# Fitting a nanobody to a Vogesella CZB domain-containing protein

A helical histidine stands out at this site on the target, a CZB domain-containing protein from Vogesella. The starting nanobody meets it with a tyrosine, a glutamate and an aspartate. All structures and outcomes here are computed predictions; none comes from an assay.

Target sequence: MAKAITAGTNASFMEVVKLDHVVYKMEIYKAFIGYHTLDAGQLSNHTHCRLGKWYYEGRGHQQCRDQTSYGQLEAPHARVHESGKAALQAFYAADYSAASQALATMEQSSEEVMGLLDRLVHLSH

Starting nanobody: QVQLQESGGGLVQAGGSLRLSCAVSGSTISEYYMGWYRQAPGKQREFVASILPKGTTVYRDSVKGRFTISRDNAKNTVYLQMNSLKPEDTAVYYCNAEKDGPLFGFAEYDYWGQGTQVTVSS

Co-folded model of the target and the binder:
Amino acid sequence: MAKAITAGTNASFMEVVKLDHVVYKMEIYKAFIGYHTLDAGQLSNHTHCRLGKWYYEGRGHQQCRDQTSYGQLEAPHARVHESGKAALQAFYAADYSAASQALATMEQSSEEVMGLLDRLVHLSH
Amino acid sequence: QVQLQESGGGLVQAGGSLRLSCAVSGSTISEYYMGWYRQAPGKQREFVASILPKGTTVYRDSVKGRFTISRDNAKNTVYLQMNSLKPEDTAVYYCNAEKDGPLFGFAEYDYWGQGTQVTVSS
């Protein structure tokens, strides 16, 4: 009973974290189409988004740190945030080739993060 | 009004050490995500280290094991101890303070120091 409730809670948290990163990427794309202005300084780094708080000071650190997928998460997660900032900076500098390349890196890294989060849900049971 | 002042930069031989300081006035550092960033000429500013409100430290992979971030709440100061310095560590180092914004992944305010130059010669 308690194990099933804990497993359901972790899976729900992981879906919320995935949505957070979708929103993060959407705000960058909205800036690209002129819907709003978004300064790269308004993007936080990877340490204190919701996933970052879970990873460094939350339940992920306490319960999952011995898992391979947990250890693999940090680098692509940092790359999502670094690439998102780089894409905005390049876009506002009118370097659209660099912006496109940074966006591709951001999306590829995001896919890595999403896959690792899925594996953590399956393995942490 | 929050102000950040870095000090401790300079010229050092490869393999050497430096300790950077970031003195904060106008607010209490324990309320912020305090961090260090660096920027080499022609490159983007990059994350180096952060100390989170609960005291957890986070480092860029390339500096793990060589750099240590710490804070002294009584002196309202954050430090970056840099050991085993390499020429690729050459950059202007900036102290940063961030607070959470209302939207995920966004800062409401960020504050930056003026930077301190670190130069590591071969």

Numbering is sequential along each chain, not an antibody scheme. Each design mutates the parent sequence, meaning the best binder so far.

## The loops around target His48

Q: Would ordering Tyr33Asn/Ser50Arg/Leu52Phe give me a better binder than I have now?

A: No, a worse one is predicted. Binder Tyr33 rests against target His48, Leu52 lies against target Glu57, and Ser50 grazes target Thr47. The mutant cannot be placed reliably, so its contacts are unknown, and the starting nanobody remains the parent sequence.

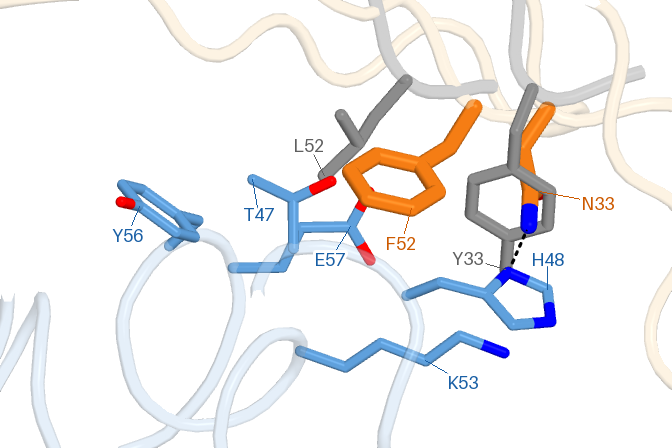
Leu52Phe and Tyr33Asn, old side chains gray and new ones orange, with target Thr47, His48 and Glu57 in blue. Each close-up shows one of several predicted models, with close polar atoms joined by dashes; some don't hold up in repeat predictions, and the text doesn't count them.

Q: Is binding better after Tyr33Leu/Asp100Thr/Phe104Tyr, or not?

A: Not. It is predicted to be worse, with no dependable binding mode. Threonine cannot keep binder Asp100's salt bridge to target Lys53, but the simultaneous changes beside target His48 and Cys49 could matter as much.

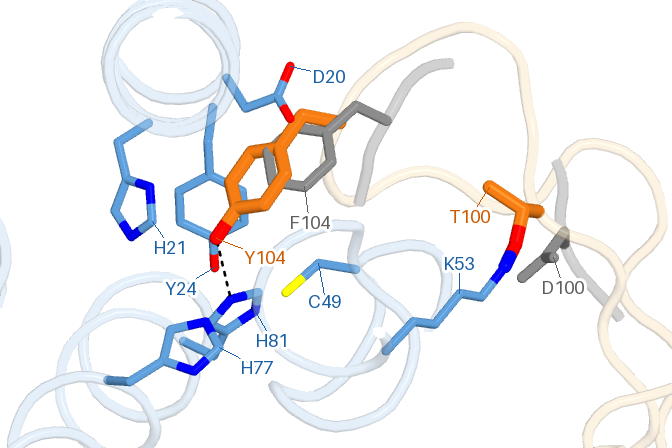
Phe104Tyr and Asp100Thr with target Asp20, Cys49 and Lys53.

Q: Can you tell me if Leu52Asn/Phe104Gly/Gly105Phe compromises binding?

A: Yes, predicted binding is compromised. Binder Phe104 covers target Asp20, Cys49 and Arg50, while the Gly105 backbone hydrogen-bonds to target Ser44. Swapping them may disturb both contacts, though the new geometry is uncertain and Leu52Asn may contribute.

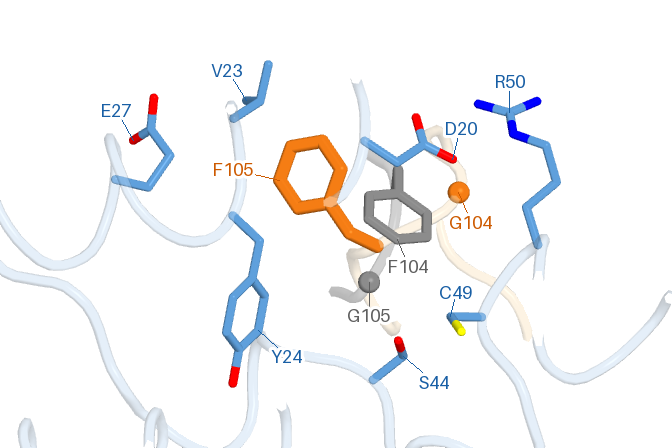
Gly105Phe and Phe104Gly with target Asp20, Ser44, Cys49 and Arg50.

Q: Does Tyr33Met strengthen how the binder holds onto the target?

A: No, modelled binding gets weaker, and no clear pose emerges. Methionine is hydrophobic but flexible, so it probably replaces tyrosine's flat ring poorly against target His48.

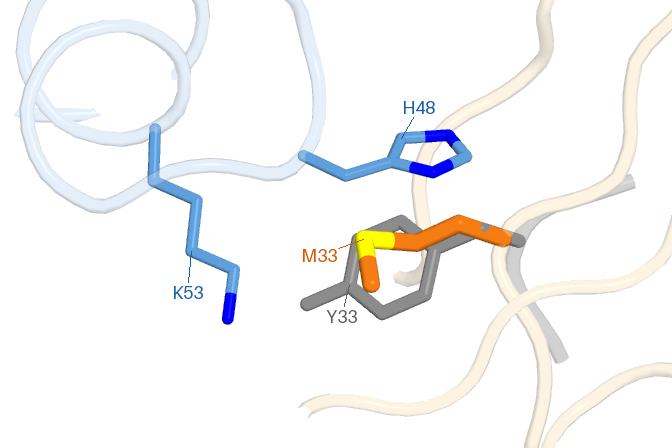
Tyr33Met with target His48 and Lys53.

## CDR2 and CDR3 along target Gly41 to Glu57

Q: Does Thr56Tyr/Glu98Asn/Ala107Thr reduce how well the binder holds on?

A: Yes, the predicted hold is reduced. In the parent sequence, Thr56 hydrogen-bonds to target Glu57, Glu98 to target His48, and Ala107, backbone to backbone, to target Gln42. Without a trustworthy mutant structure, which bonds suffer is unknown.

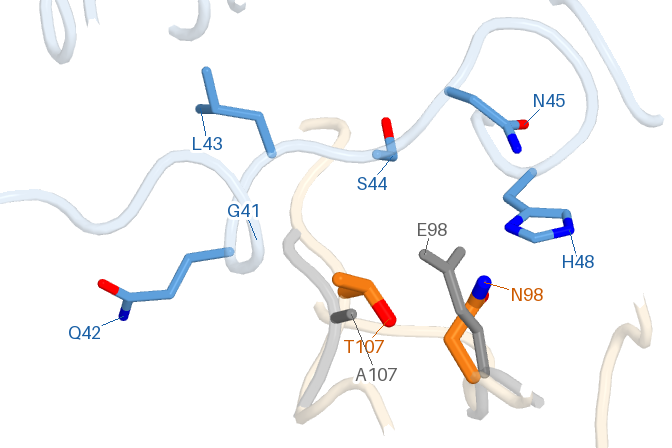
Ala107Thr and Glu98Asn with target Gln42 and His48.

Q: Would the Lys54Arg/Tyr109Glu/Asp110Asn variant hurt the binder's grip?

A: Yes, it is expected to weaken binding. Binder Lys54 bonds to target Glu57 through its backbone, as arginine also could. Tyr109 has no stable partner, and Asp110 only brushes target Gly41. These contacts do not explain the loss, and the mutant's placement is uncertain.

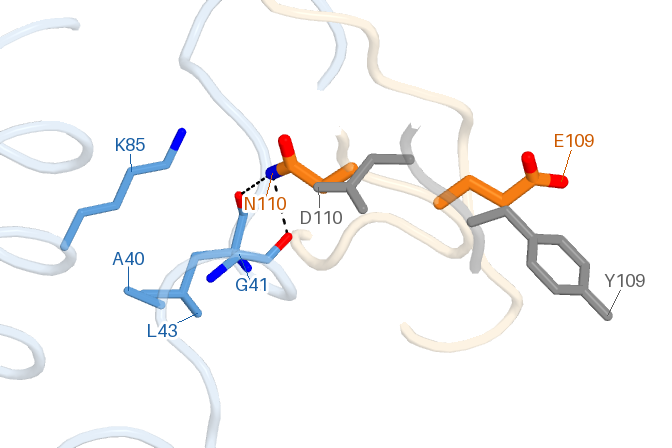
Asp110Asn and Tyr109Glu with target Gly41, Leu43 and Lys85.

Q: Would ordering Ser50Thr/Pro53Arg/Glu98Leu give me a better binder?

A: No, a worse one by prediction, with no settled pose. Leucine cannot make binder Glu98's hydrogen bond to target His48, and losing proline may loosen CDR2. Neither effect is isolated here.

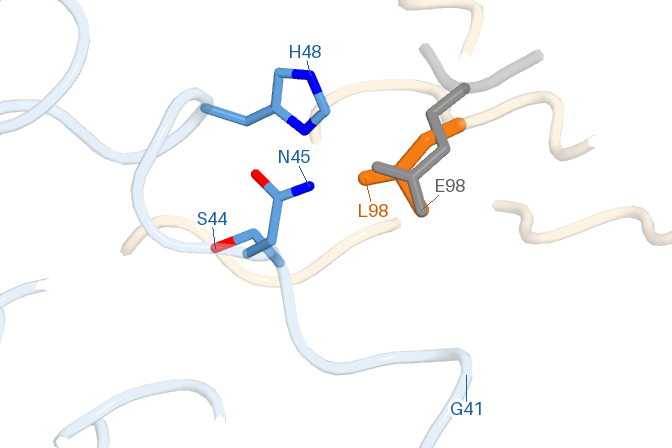
Glu98Leu with target Ser44, Asn45 and His48.

Q: Is binding better after Leu52Asn alone, or not?

A: Not. Computed binding is worse, and the complex is poorly defined. Binder Leu52 leans on target Glu57; asparagine, short and polar, plausibly gives up that packing without offering a compensating attraction.

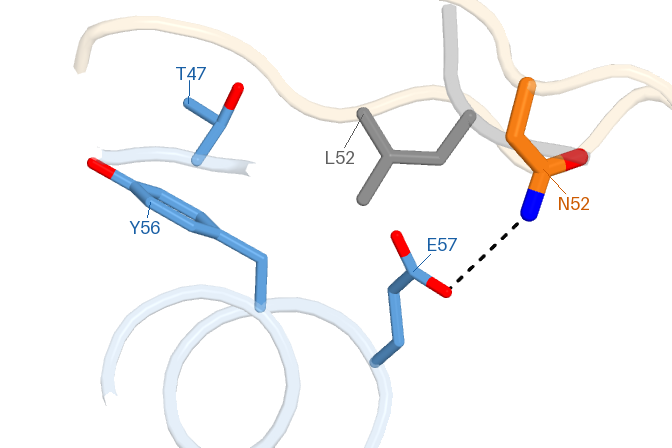
Leu52Asn with target Thr47, Tyr56 and Glu57.

Q: Can you tell me if Gly105Thr compromises binding?

A: Yes, it is predicted to. Binder Gly105 pairs its backbone with that of target Ser44. The mutant's arrangement is unresolved, but a branched side chain may crowd this close approach or restrict a bend that glycine allows.

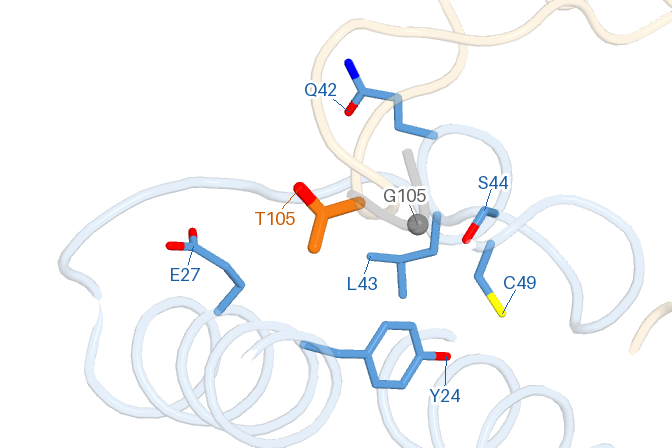
Gly105Thr with target Leu43, Ser44 and Cys49.

## Target His48 and the neighbouring surface

Q: Does Ser50Ala/Glu98Arg/Asp100Asn strengthen the binder's hold?

A: No, predicted binding gets weaker. Binder Glu98 and Asp100 both hydrogen-bond to target His48, and Asp100 pairs with target Lys53. Turning this acidic patch positive probably suits that lysine poorly, although no reliable structure confirms it.

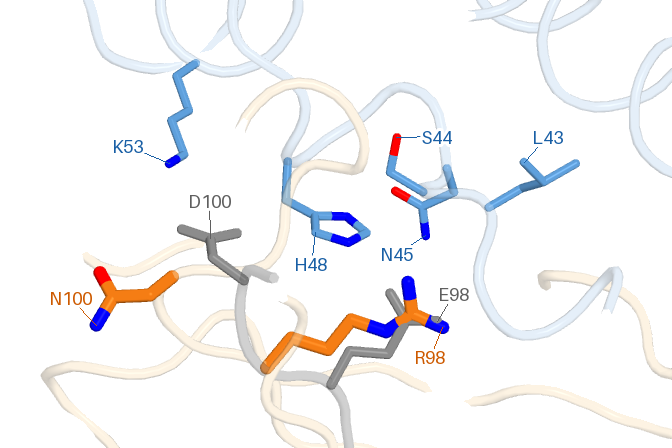
Glu98Arg and Asp100Asn with target Asn45, His48 and Lys53.

Q: May I ask whether Tyr33His/Leu103Lys/Phe106Ser reduces the hold?

A: Yes, the modelled hold is reduced, and the binder's position becomes unclear. Serine is probably too small to replace binder Phe106 against target Glu27 and Leu43. The changes facing target His48 and Val23 may share the blame.

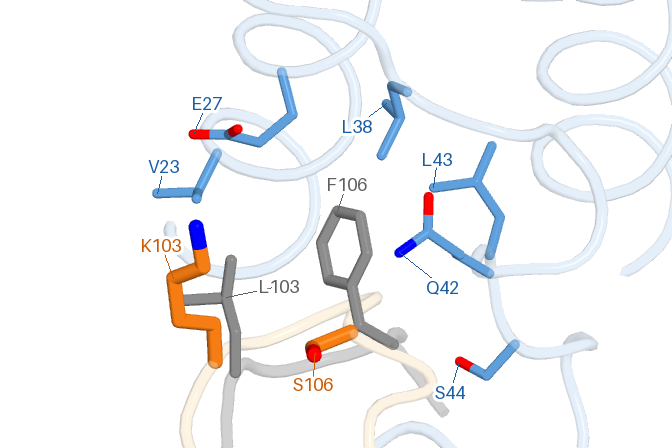
Phe106Ser and Leu103Lys with target Val23, Glu27 and Leu43.

Q: Would the Leu52Gly/Lys54Arg/Ala107Pro variant hurt the grip?

A: Yes, weaker binding is expected. Proline lacks an amide hydrogen and could disrupt binder Ala107's backbone pairing with target Gln42, while glycine removes packing against target Glu57. Both are inferences, since the mutant has no convincing pose.

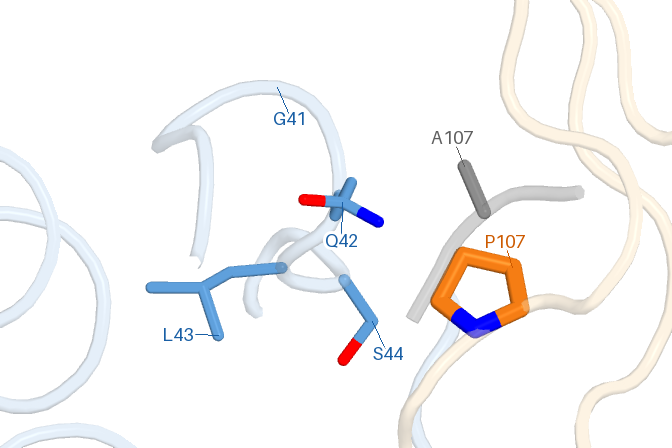
Ala107Pro with target Gly41, Gln42 and Leu43.

Q: Would ordering Tyr33Glu give me a better binder than I have now?

A: No, a worse one is predicted, with uncertain placement. Although target Lys53 is nearby, a negative charge apparently cannot make up for the ring against target His48. This agrees with Tyr33Met.

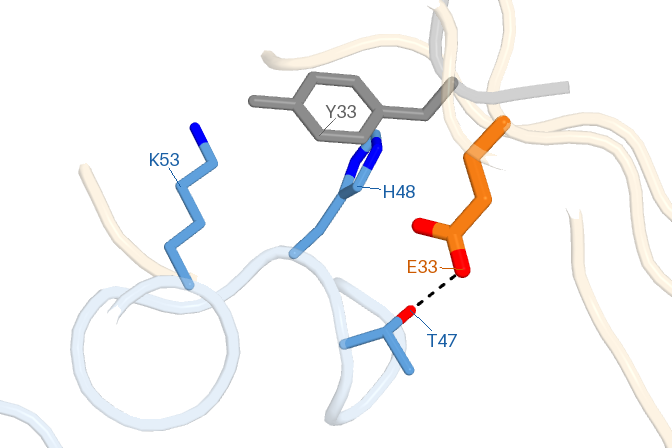
Tyr33Glu with target Thr47, His48 and Lys53.

Q: Is binding better after Phe104His, or not?

A: Better, yes, by prediction, and this design becomes the parent sequence. Binder His104 keeps phenylalanine's packing against target Asp20, Cys49 and Arg50, and adds hydrogen bonds to that arginine's backbone and side chain. A polar ring seems to suit this partly charged patch. Elsewhere, binder Phe47 loses its packing against target Thr47, as does binder Glu98 against target His48.

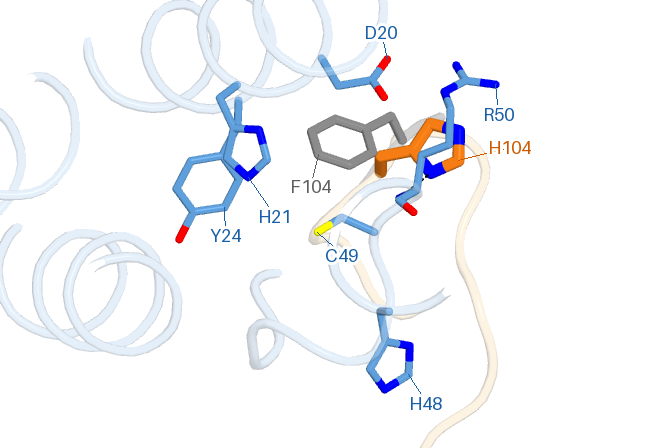
Phe104His with target Asp20, Cys49 and Arg50.

Q: Can you tell me if His104Phe/Phe106Lys/Asp110Asn compromises binding?

A: Yes, computed binding is compromised, so the parent sequence keeps His104. Its Phe106 nestles among target Tyr24, Glu27, Leu38, Gln42 and Leu43, whereas Lys106 finds no lasting contact, perhaps because much of that surface is nonpolar. Binder Phe104 now touches target Asp20 and Val23, and the bonds to target Arg50 vanish. Binder Asn110 does bond to the backbone of target Gly41 and Gln42.

The nanobody also shifts, gaining some packing but losing the salt bridge from its Lys64 to target Glu74 and the hydrogen bond from its Asp100 to target His48.

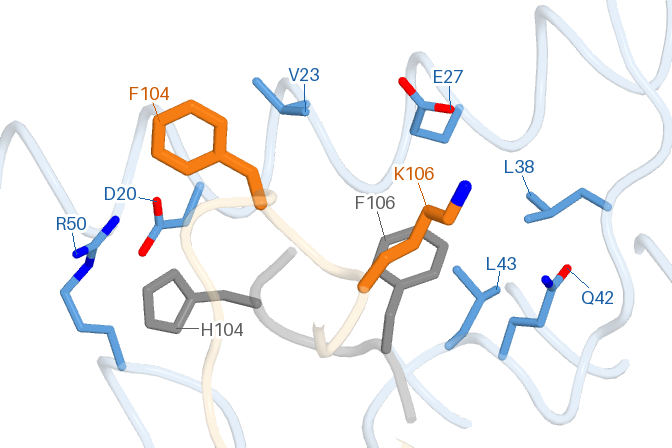
His104Phe and Phe106Lys with target Asp20, Val23, Glu27, Leu43 and Arg50.

Q: Does Leu52Lys/His104Phe/Asp110Asn strengthen how the binder holds onto the target?

A: Yes, it greatly strengthens predicted binding, and all three mutations are kept. Where binder Leu52 lies against target Thr47 and Glu57, Lys52 forms a salt bridge with that glutamate. Its reach and positive charge may supply what asparagine lacks there.

Binder Asp110 only rests on target Gly41. Asn110 keeps that contact, adds a backbone bond to it, and hydrogen-bonds to target Asn45 and the backbone of target Leu43. Unlike a carboxylate, an amide can donate hydrogen bonds, which plausibly suits this loop. Binder Phe104 still covers target Cys49 and Arg50, without histidine's bonds.

The pose shifts as well. Binder Tyr37 gains contacts with target Asn45 and Thr47, while binder Lys54 loses packing, and Thr56 a hydrogen bond, to target Glu57. No mutation earns the credit alone: His104Phe and Asp110Asn also appear in the preceding, weaker design.

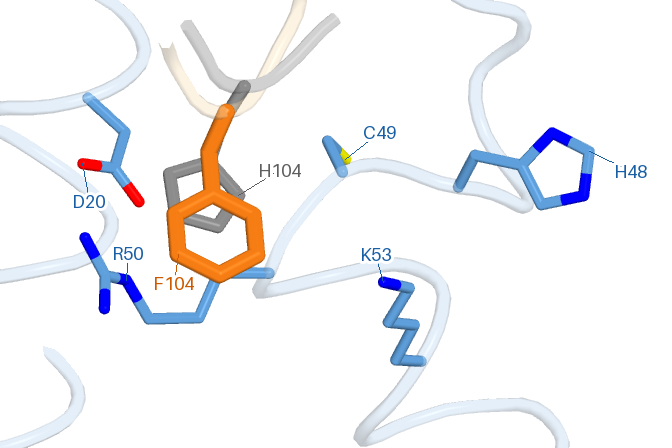
His104Phe with target Asp20, Cys49 and Arg50.

## The whole interface

The best design overall is this last one, which differs from the start only by Leu52Lys/Asp110Asn. It is predicted to bind far better than the start, with moderate confidence in the modelled interface.

Final sequence: QVQLQESGGGLVQAGGSLRLSCAVSGSTISEYYMGWYRQAPGKQREFVASIKPKGTTVYRDSVKGRFTISRDNAKNTVYLQMNSLKPEDTAVYYCNAEKDGPLFGFAEYNYWGQGTQVTVSS

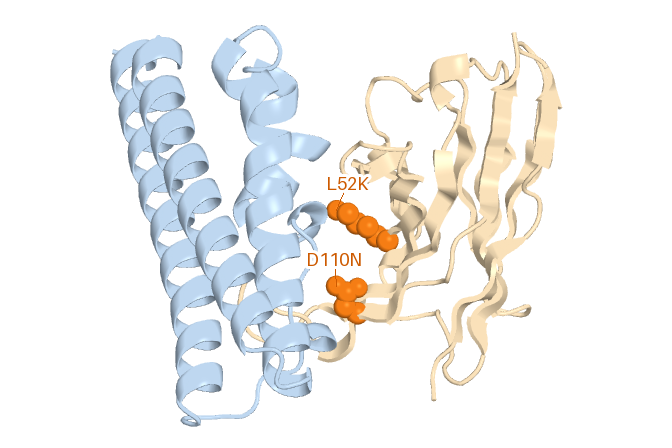
The final complex, target pale blue and binder pale orange, with the changed side chains, Lys52 and Asn110, as orange spheres.

The predictions favor complementary charges: binder Lys52 facing target Glu57, Asp100 facing target Lys53, and framework Arg60 and Asp61 facing target Glu74 and Arg65. Along the target loop from Gly41 to Asn45, they favor backbone pairing through binder Gly105 and Ala107, supported by hydrogen-bonding side chains at Tyr37, Glu98 and Asn110.

They also favor rings: binder Tyr33 against target His48, Phe106 against target Tyr24, Leu38 and Leu43, and position 104 against target Cys49 and Arg50. Histidine there improves predicted binding as a lone mutation, but is untested alongside Lys52 and Asn110.

The clearest things to avoid in the binder are methionine or glutamate at 33, asparagine at 52 and threonine at 105. Removing the acids at 98 and 100 or the ring at 106 also looks unfavorable, although that evidence comes only from combined mutations.